Side-chain replacements in a minibinder against a bacterial FeS assembly SUF system protein

The target was a bacterial FeS assembly SUF system protein.

Target sequence: MIKESSSENIQTSENTGNGNINTETIKEEVIKVLKTCYDPEIPVDVWELGLIYEIIPATNGDVMIVMTLTSPACPVAGILPGEIEQKVREHPMVKDCKVQLTFDPPWNQNMMSEVARLELGFM

Starting binder sequence: SAERARLYIEAIYRIYKNIRRLIRELERGDSGDARRIIRRIRRLIEEIIQLMEELIELLREMAAQ

A model of the two together, with the target as the first chain:
């Protein structure tokens, strides 16, 4: 639940198609896609795991996602950004998607949602 | 497109703000972790360089159209 403003802006903007799409709606739809993308080592989606630092949508449907990995040294982690780019690109409201990796702030377990921590047994 | 270029600029600006925060932490001098902070700054600079190179290429492509 990242948005806020008010009542029900979500449902209408996606079909406008005139080049000025509601960026909050794009962001919400991208979050839904991210909840279907899983870390290859930890069985938690990347959103609940806290790997997504920022989603920057543009009114034309371009999206940049700033994210990290649980370990910068893991070689298999080089696959996850591309997987996310492809899956987000498949959404009808998204024209293109670029993932930018960052390692600051470093990821730590406190960035996971409380539900994710409970499910993994970090209690 | 101009919208896509703006996304690169916003990402670069956010990284710049993180570098400024880390420099202020280094200047406070309350860390035995100065070496670690410098490594984090160096990585952020590499991220900016990568984004700027991609932005320059995008702008070249736009100018060629």
């Amino acid at each position: 639940m990242i948005k806020e403003s008010s009542s029900e802006n979500i449902q209408t903007s996606e079909n406008t198609g005139n080049g000025n799409i509601n960026t909050e709606t794009i962001k919400e739809e991208v979050i839904k896609v991210l909840k279907t993308c899983y870390d290859p080592e930890i069985p938690v989606d990347v959103w609940e795991l806290g790997l997504i630092y920022e989603i920057i949508p543009a009114t034309n449907g371009d999206v940049m996602i700033v994210m990290t990995l649980t370990s910068p040294a893991c070689p298999v982690a080089g696959i996850l950004p591309g997987e996310i780019e492809q899956k987000v690109r498949e959404h009808p409201m998204v024209k293109d998607c670029k993932v930018q990796l960052t390692f600051d702030p470093p990821w730590n377990q406190n960035m996971m949602s409380e539900v994710a921590r409970l499910e993994l047994g970090f209690m | 497109s101009a919208e896509r270029a703006r996304l690169y600029i916003e990402a670069i600006y956010r990284i710049y703000k993180n570098i400024r925060r880390l420099i202020r932490e280094l200047e406070r001098g309350d860390s035995g972790d100065a070496r670690r902070i410098i490594r984090r700054i160096r990585r952020l600079i590499e991220e900016i360089i990568q984004l700027m190179e991609e932005l320059i290429e995008l702008l070249r492509e736009m100018a060629a159209q």

Every statement about binding rests on a prediction of the interface, with structures and outcomes alike computed rather than measured.

Trial 1. Arg4→Thr and Leu7→Trp were made together in the binder's first helix. Arg4 had formed salt bridges with target Asp62 and Asp96, while Leu7 lay against the target's strand residues Ile56, Ala58, Asp62, Val63 and Met64. Carrying both replacements, the binder was predicted to be far weaker than the starting sequence, which remained the working design. No reliable bound arrangement emerged. Lost charge pairing or crowding by the bulky indole could each have been responsible.

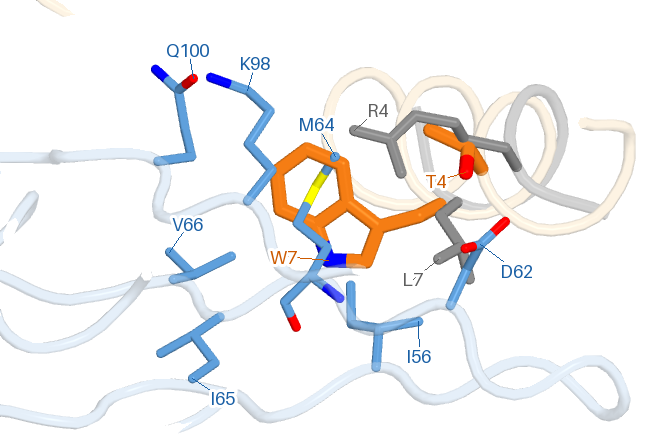
Arg4→Thr and Leu7→Trp are laid onto the earlier pose, with old side chains in gray, new ones in orange and target residues, including Ile56, Asp62 and Met64, in blue. Here and below, any dashes link polar atoms that lie close in one sampled model; some don't hold up in repeat predictions, and the text doesn't count them.

Trial 2. Arg4→Lys was paired with Glu47→Val in the binder's second helix. Arg4 had bridged to the target's aspartates, and Glu47 had rested against target Thr102, hydrogen bonding to it and to the backbone of Phe103. As long as this pair was included, the binder was expected to fall far short of the working design. It could not be placed on the target with confidence. Lysine kept the positive charge, whereas valine gave up side-chain hydrogen bonding, but their effects could not be separated.

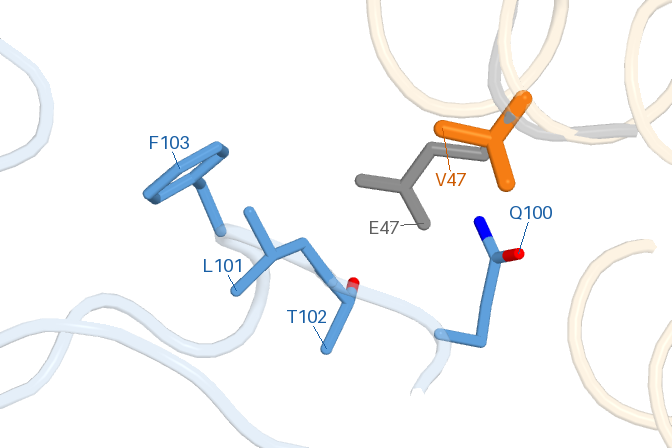
Glu47→Val is laid onto the earlier pose beside target Gln100, Leu101, Thr102 and Phe103.

Trial 3. Glu54→Asp shortened a side chain in the binder's second helix that had formed a salt bridge with target Lys98. The replacement was expected to weaken binding and was not kept. The model gave no dependable contacts. Since the charge was unchanged, the likely difficulty was reach, although aspartate's lower preference for helices may also have mattered.

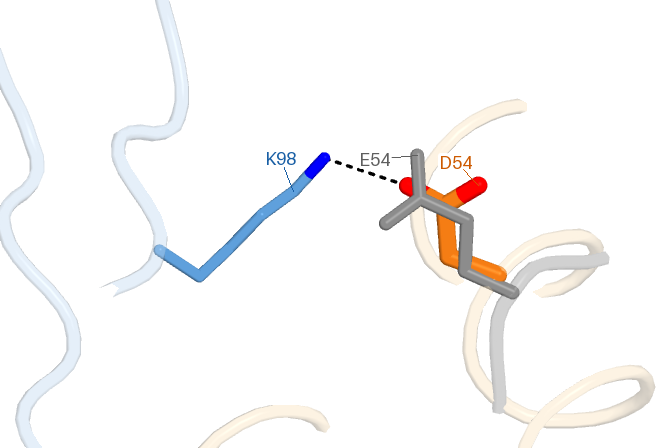
Binder Glu54→Asp is shown with target Lys98.

Trial 4. Glu47→Asp applied the same shortening to the binder residue that hydrogen bonded to target Thr102 and Phe103. Once it was introduced, the binder became much weaker in the prediction, and the working design stood. The variant's position on the target was uncertain. Hydrogen bonds depend closely on distance and direction, so a carboxylate drawn back by one methylene group may have been unable to meet the loop.

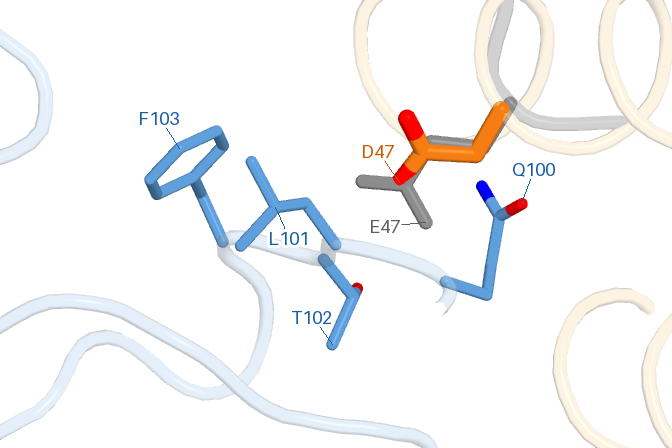
Glu47→Asp is superimposed on the earlier pose near target Gln100 through Phe103.

Trial 5. Glu47→Ile put a branched hydrocarbon in place of the binder's polar link to target Thr102 and Phe103. With isoleucine, the binder was modelled to grip the target about as well as before, and the replacement was not adopted. The binder sat differently, however, with Ile47 against target Pro40 and Ile79. The similar outcome probably reflected an alternative hydrophobic contact, and did not show that isoleucine suited the original site.

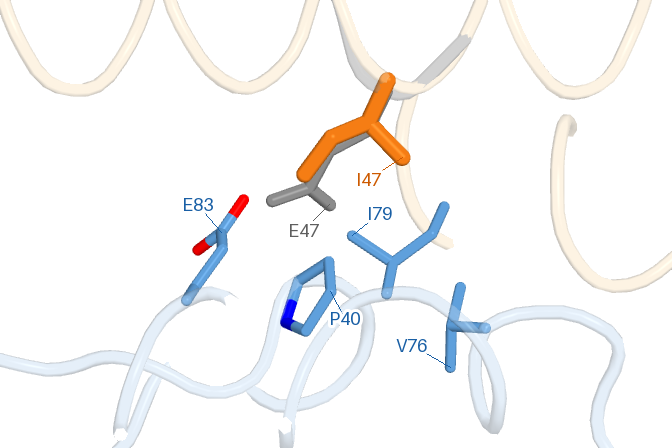
Glu47→Ile is shown with the old binder laid onto the new pose, near target Pro40, Val76, Ile79 and Glu83.

Trial 6. Leu44→Ser changed a residue of the binder's second helix that had pressed against Asp104 in a target loop. For this variant, the predicted strength of binding grew greatly, and it became the working design. Ser44 only grazed Asp104, but contacts appeared along the first helix: binder Ala11 met target Met64, binder Arg14 met target Tyr53, and binder Asn18 hydrogen bonded to the backbone of target Asp104. Removing a bulky nonpolar group from beside a carboxylate may have let the helices settle closer to the target.

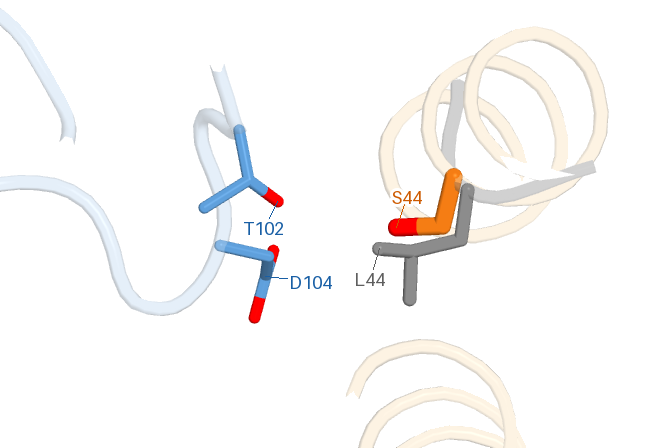
Leu44→Ser is shown with target Thr102 and Asp104.

Trial 7. Arg40→Glu and Glu47→Gly were combined in the second helix. Binder Arg40 had touched target Pro106 and formed a salt bridge with Asp104, while binder Glu47 still held target Thr102 and Phe103. Carrying these replacements, the binder was computed to be far weaker than the working design, and both were dropped. No convincing complex was obtained. Repulsion from Asp104, lost hydrogen bonds and a helix loosened by glycine were all plausible causes.

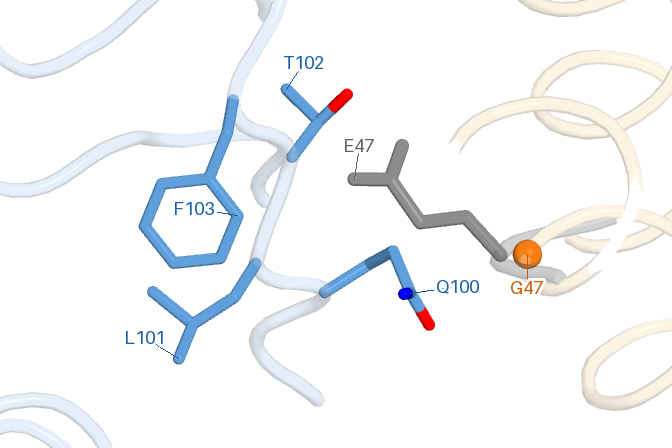
Glu47→Gly is overlaid on the earlier pose beside target Gln100 through Phe103.

Trial 8. Glu3→Phe placed an aromatic ring near the start of the binder's first helix, where glutamate had leaned on target Ala58. As long as phenylalanine was included, the binder was predicted to underperform the working design by a wide margin, so it was set aside. No trustworthy contacts were available to explain this. A large nonpolar ring may have been poorly accommodated beside the target's polar Thr59–Asn60 loop.

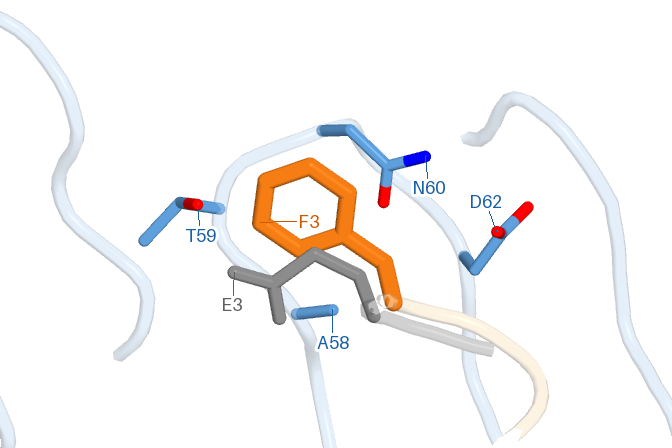
Glu3→Phe is shown with target Ala58, Thr59, Asn60 and Asp62.

Trial 9. Glu47→Gln kept the length of the binder side chain bonded to target Thr102 and Phe103 but removed its charge. It was expected to weaken binding greatly and was not carried forward. The binder took up a different position, with Gln47 hydrogen bonded to the backbone of target Leu118. Together with the aspartate and isoleucine variants, this suggested that the original arrangement depended on both the reach and the carboxylate of glutamate.

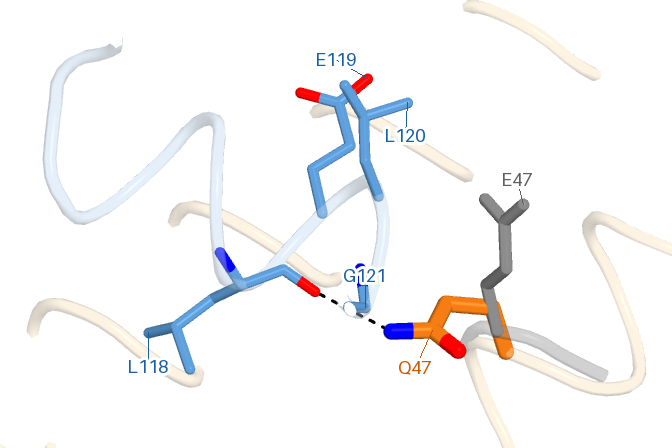
Glu47→Gln is shown with the old binder laid onto the new pose, beside target Leu118, Glu119, Leu120 and Gly121.

Trial 10. Asn18→His altered the binder's first-helix residue that hydrogen bonded to the backbone of target Asp104. Once histidine was introduced, modelled binding became far weaker, and asparagine was retained. His18 still made a hydrogen bond to Asp104 and lay against both it and target Pro105. These contacts looked reasonable and did not explain the decline.

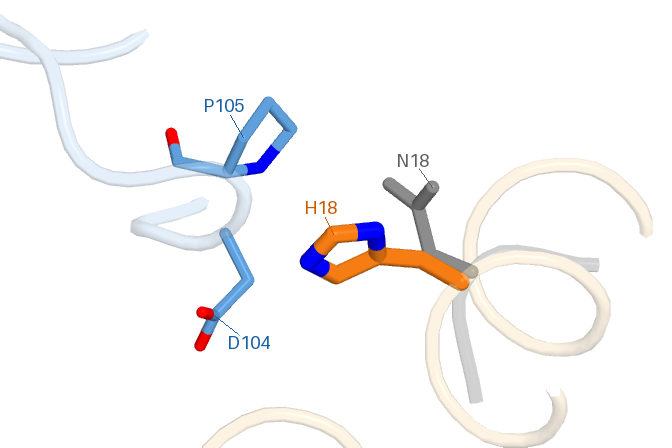
Asn18→His is shown with target Asp104 and Pro105.

Trial 11. Arg14→Pro fell in the middle of the binder's first helix, where arginine had lain across target Tyr53, Glu54 and Val66 and formed a salt bridge with that glutamate. With proline, the binder was predicted to grip the target far worse, and the working design was unchanged. Pro14 made only glancing contact with target Glu54, and binder Asn18 lost its hydrogen bond to the target backbone. Proline covers little surface and lacks the amide hydrogen that a helix needs, so it probably both uncovered the patch and distorted the helix.

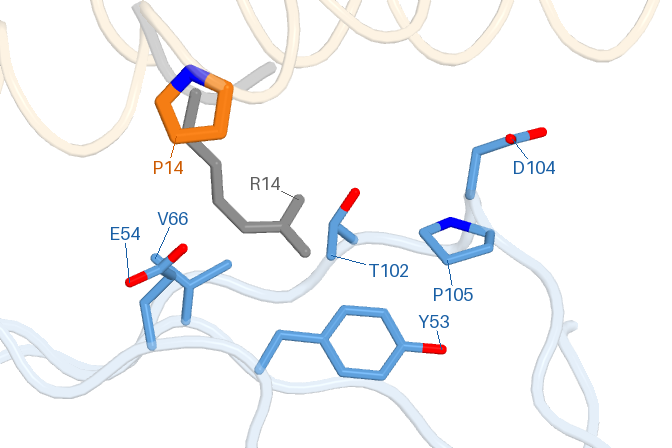
Arg14→Pro is shown with target residues including Tyr53, Glu54, Val66 and Asp104.

Trial 12. Arg14→Tyr exchanged the same binder arginine, with its salt bridge to target Glu54, for a neutral aromatic residue. For the tyrosine variant, the computed strength of binding grew, and it became the working design. Tyr14 kept the contacts with target Tyr53, Glu54 and Val66 without the charge pair, while binder Arg43 gained a salt bridge to target Asp104. This strand patch seemed to benefit more from a flat, rigid ring than from a positive charge, though the new salt bridge may have contributed.

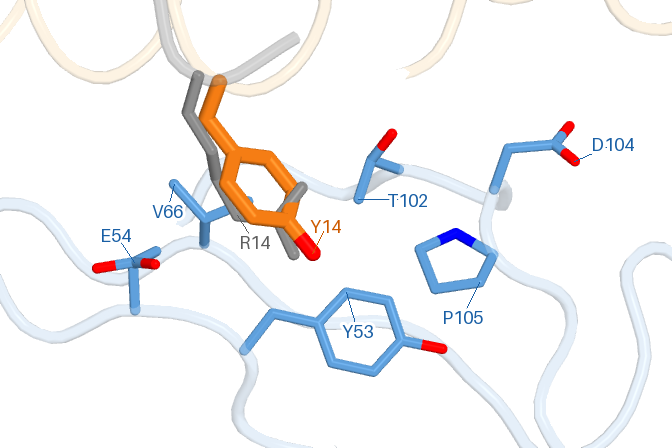
Arg14→Tyr is shown among target residues including Tyr53, Glu54 and Val66.

Trial 13. Ala11→Ser added a hydroxyl to a small residue of the binder's first helix that sat against target Met64. Carrying serine, the binder was predicted to be weaker than the working design, and alanine stayed. Ser11 still touched Met64, so no lost contact accounted for the result. The hydroxyl may have paid a price for shedding water beside the nonpolar methionine.

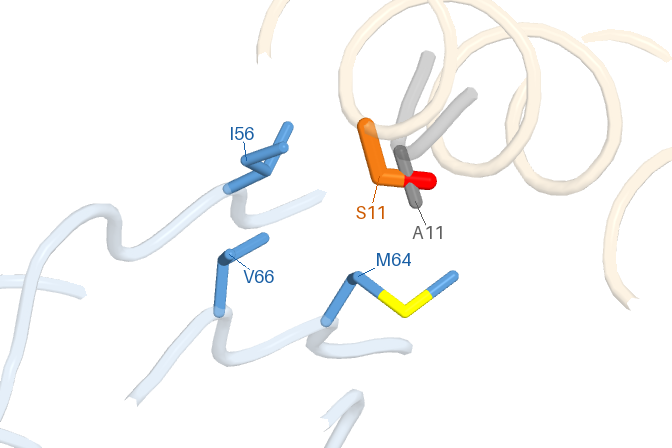
Ala11→Ser is shown with target Ile56, Met64 and Val66.

Trial 14. Tyr14→Ile and Asn18→Leu were made one helical turn apart on the binder. Tyr14 had covered target Tyr53, Glu54 and Val66, whereas Asn18 now only brushed target Asp104 and Pro105. As long as both were included, the binder was expected to trail far behind the working design, and neither was kept. The model settled on no reliable placement. Loss of the ring, loss of a polar group near Asp104, or both could have been the cause.

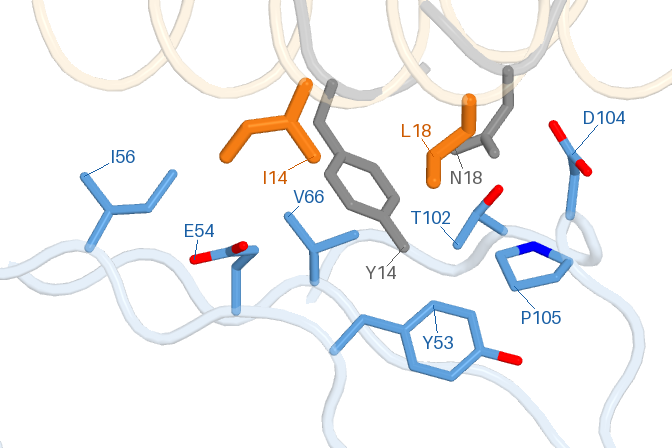
Tyr14→Ile and Asn18→Leu are shown with target residues including Tyr53, Glu54, Val66, Asp104 and Pro105.

Trial 15. Glu3→Ser was combined with Tyr14→Phe. In the working design, binder Glu3 had touched target Ala58 and hydrogen bonded to Thr59 and to the backbone of Thr59 and Asn60, while binder Tyr14 lay on target Tyr53, Glu54 and Val66. The pair was expected to improve binding and was taken into the working design. Phe14 preserved the ring's contacts, Ser3 scarcely reached its target neighbours, and binder Arg21 lost a salt bridge to target Asp104. These changes did not explain the gain, and neither replacement could be credited alone.

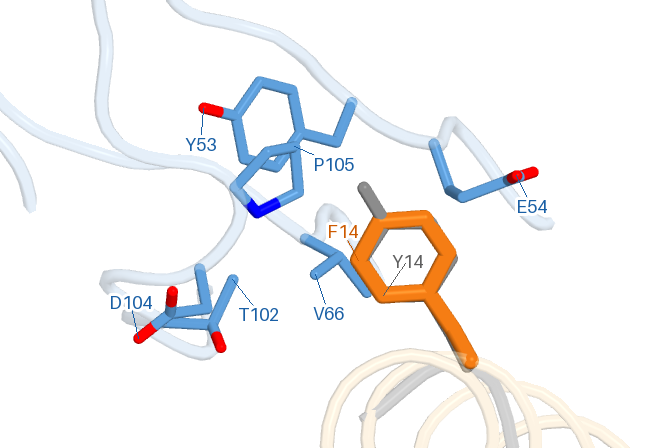
Tyr14→Phe is shown beside target residues including Tyr53, Glu54 and Val66.

Trial 16. Leu51→Phe enlarged a residue of the binder's second helix that rested on target Gln100. Once it was introduced, the binder became far weaker in the model, and leucine was kept. Phe51 still met Gln100, but binder Asn18 and Leu22 both lost contact with target Asp104. The larger ring may have acted as a wedge, lifting a distant part of the interface.

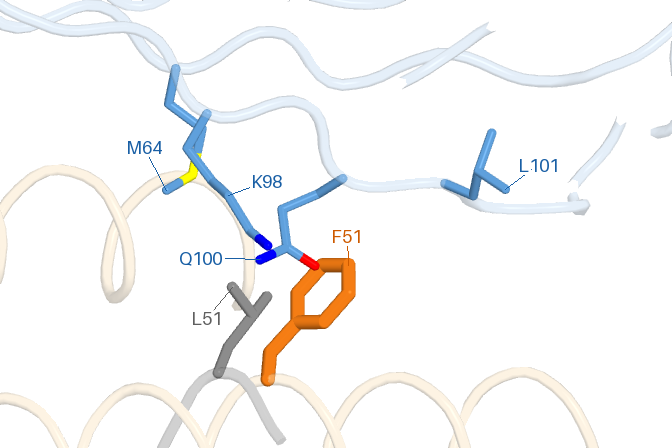
Leu51→Phe is shown with target Met64, Lys98, Gln100 and Leu101.

Trial 17. Leu22→Glu introduced a charge late in the binder's first helix, where leucine had touched target Asp104. With glutamate there, the binder was predicted to grip the target much less well, and the replacement was discarded. No bound position could be assigned with confidence. Repulsion between the new carboxylate and Asp104 was a likely reason.

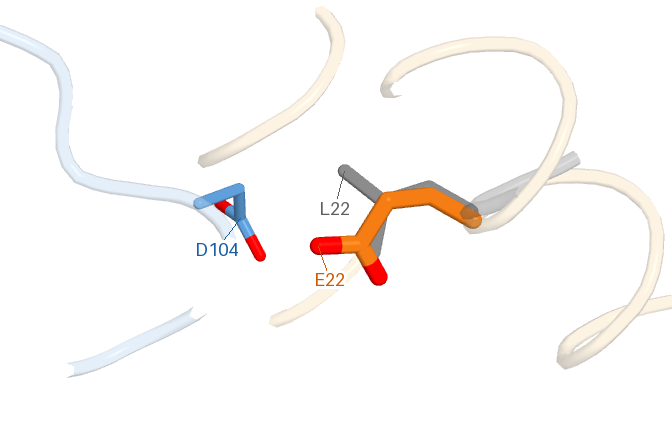
Leu22→Glu is laid onto the earlier pose next to target Asp104.

The best design overall was that of trial 15. It differed from the start by Glu3→Ser, Arg14→Phe and Leu44→Ser, and was predicted to bind far better, through a confidently modelled interface.

Final binder sequence: SASRARLYIEAIYFIYKNIRRLIRELERGDSGDARRIIRRIRRSIEEIIQLMEELIELLREMAAQ

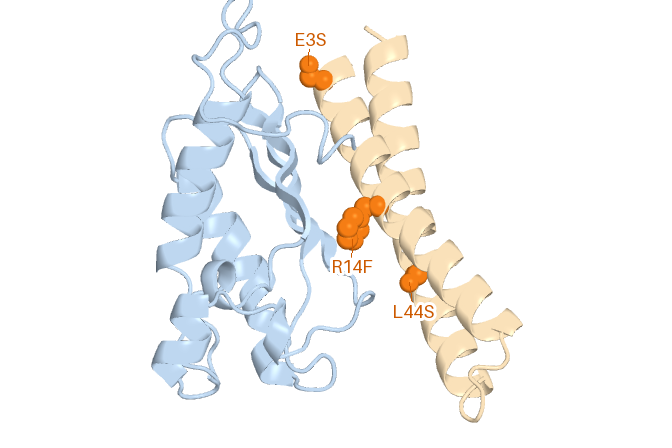
The whole final complex is shown with the target in pale blue, the binder in pale orange and the side chains that differ from the start as orange spheres.

Against the target's strands, the predictions favored a largely nonpolar face on the binder's first helix. Leu7 lay on target Ile56 and Met64, Tyr8 and a small, nonpolar Ala11 also met Met64, and an aromatic ring at position 14 covered target Tyr53, Glu54 and Val66. Long charged side chains bordered this face, with binder Arg4 paired to target Asp62 and Asp96, and binder Glu54 to target Lys98.

At the target loop from Thr102 to Pro106, the predictions favored glutamate at binder position 47 for hydrogen bonding and a small serine at 44, with binder Asn18, Leu22 and Arg40 gathered around target Asp104. They disfavored shortening the binder's glutamates at 47 and 54, glutamine at 47, an acid at 22, a hydroxyl at 11, proline at 14, and aromatic rings at 3, 18 and 51.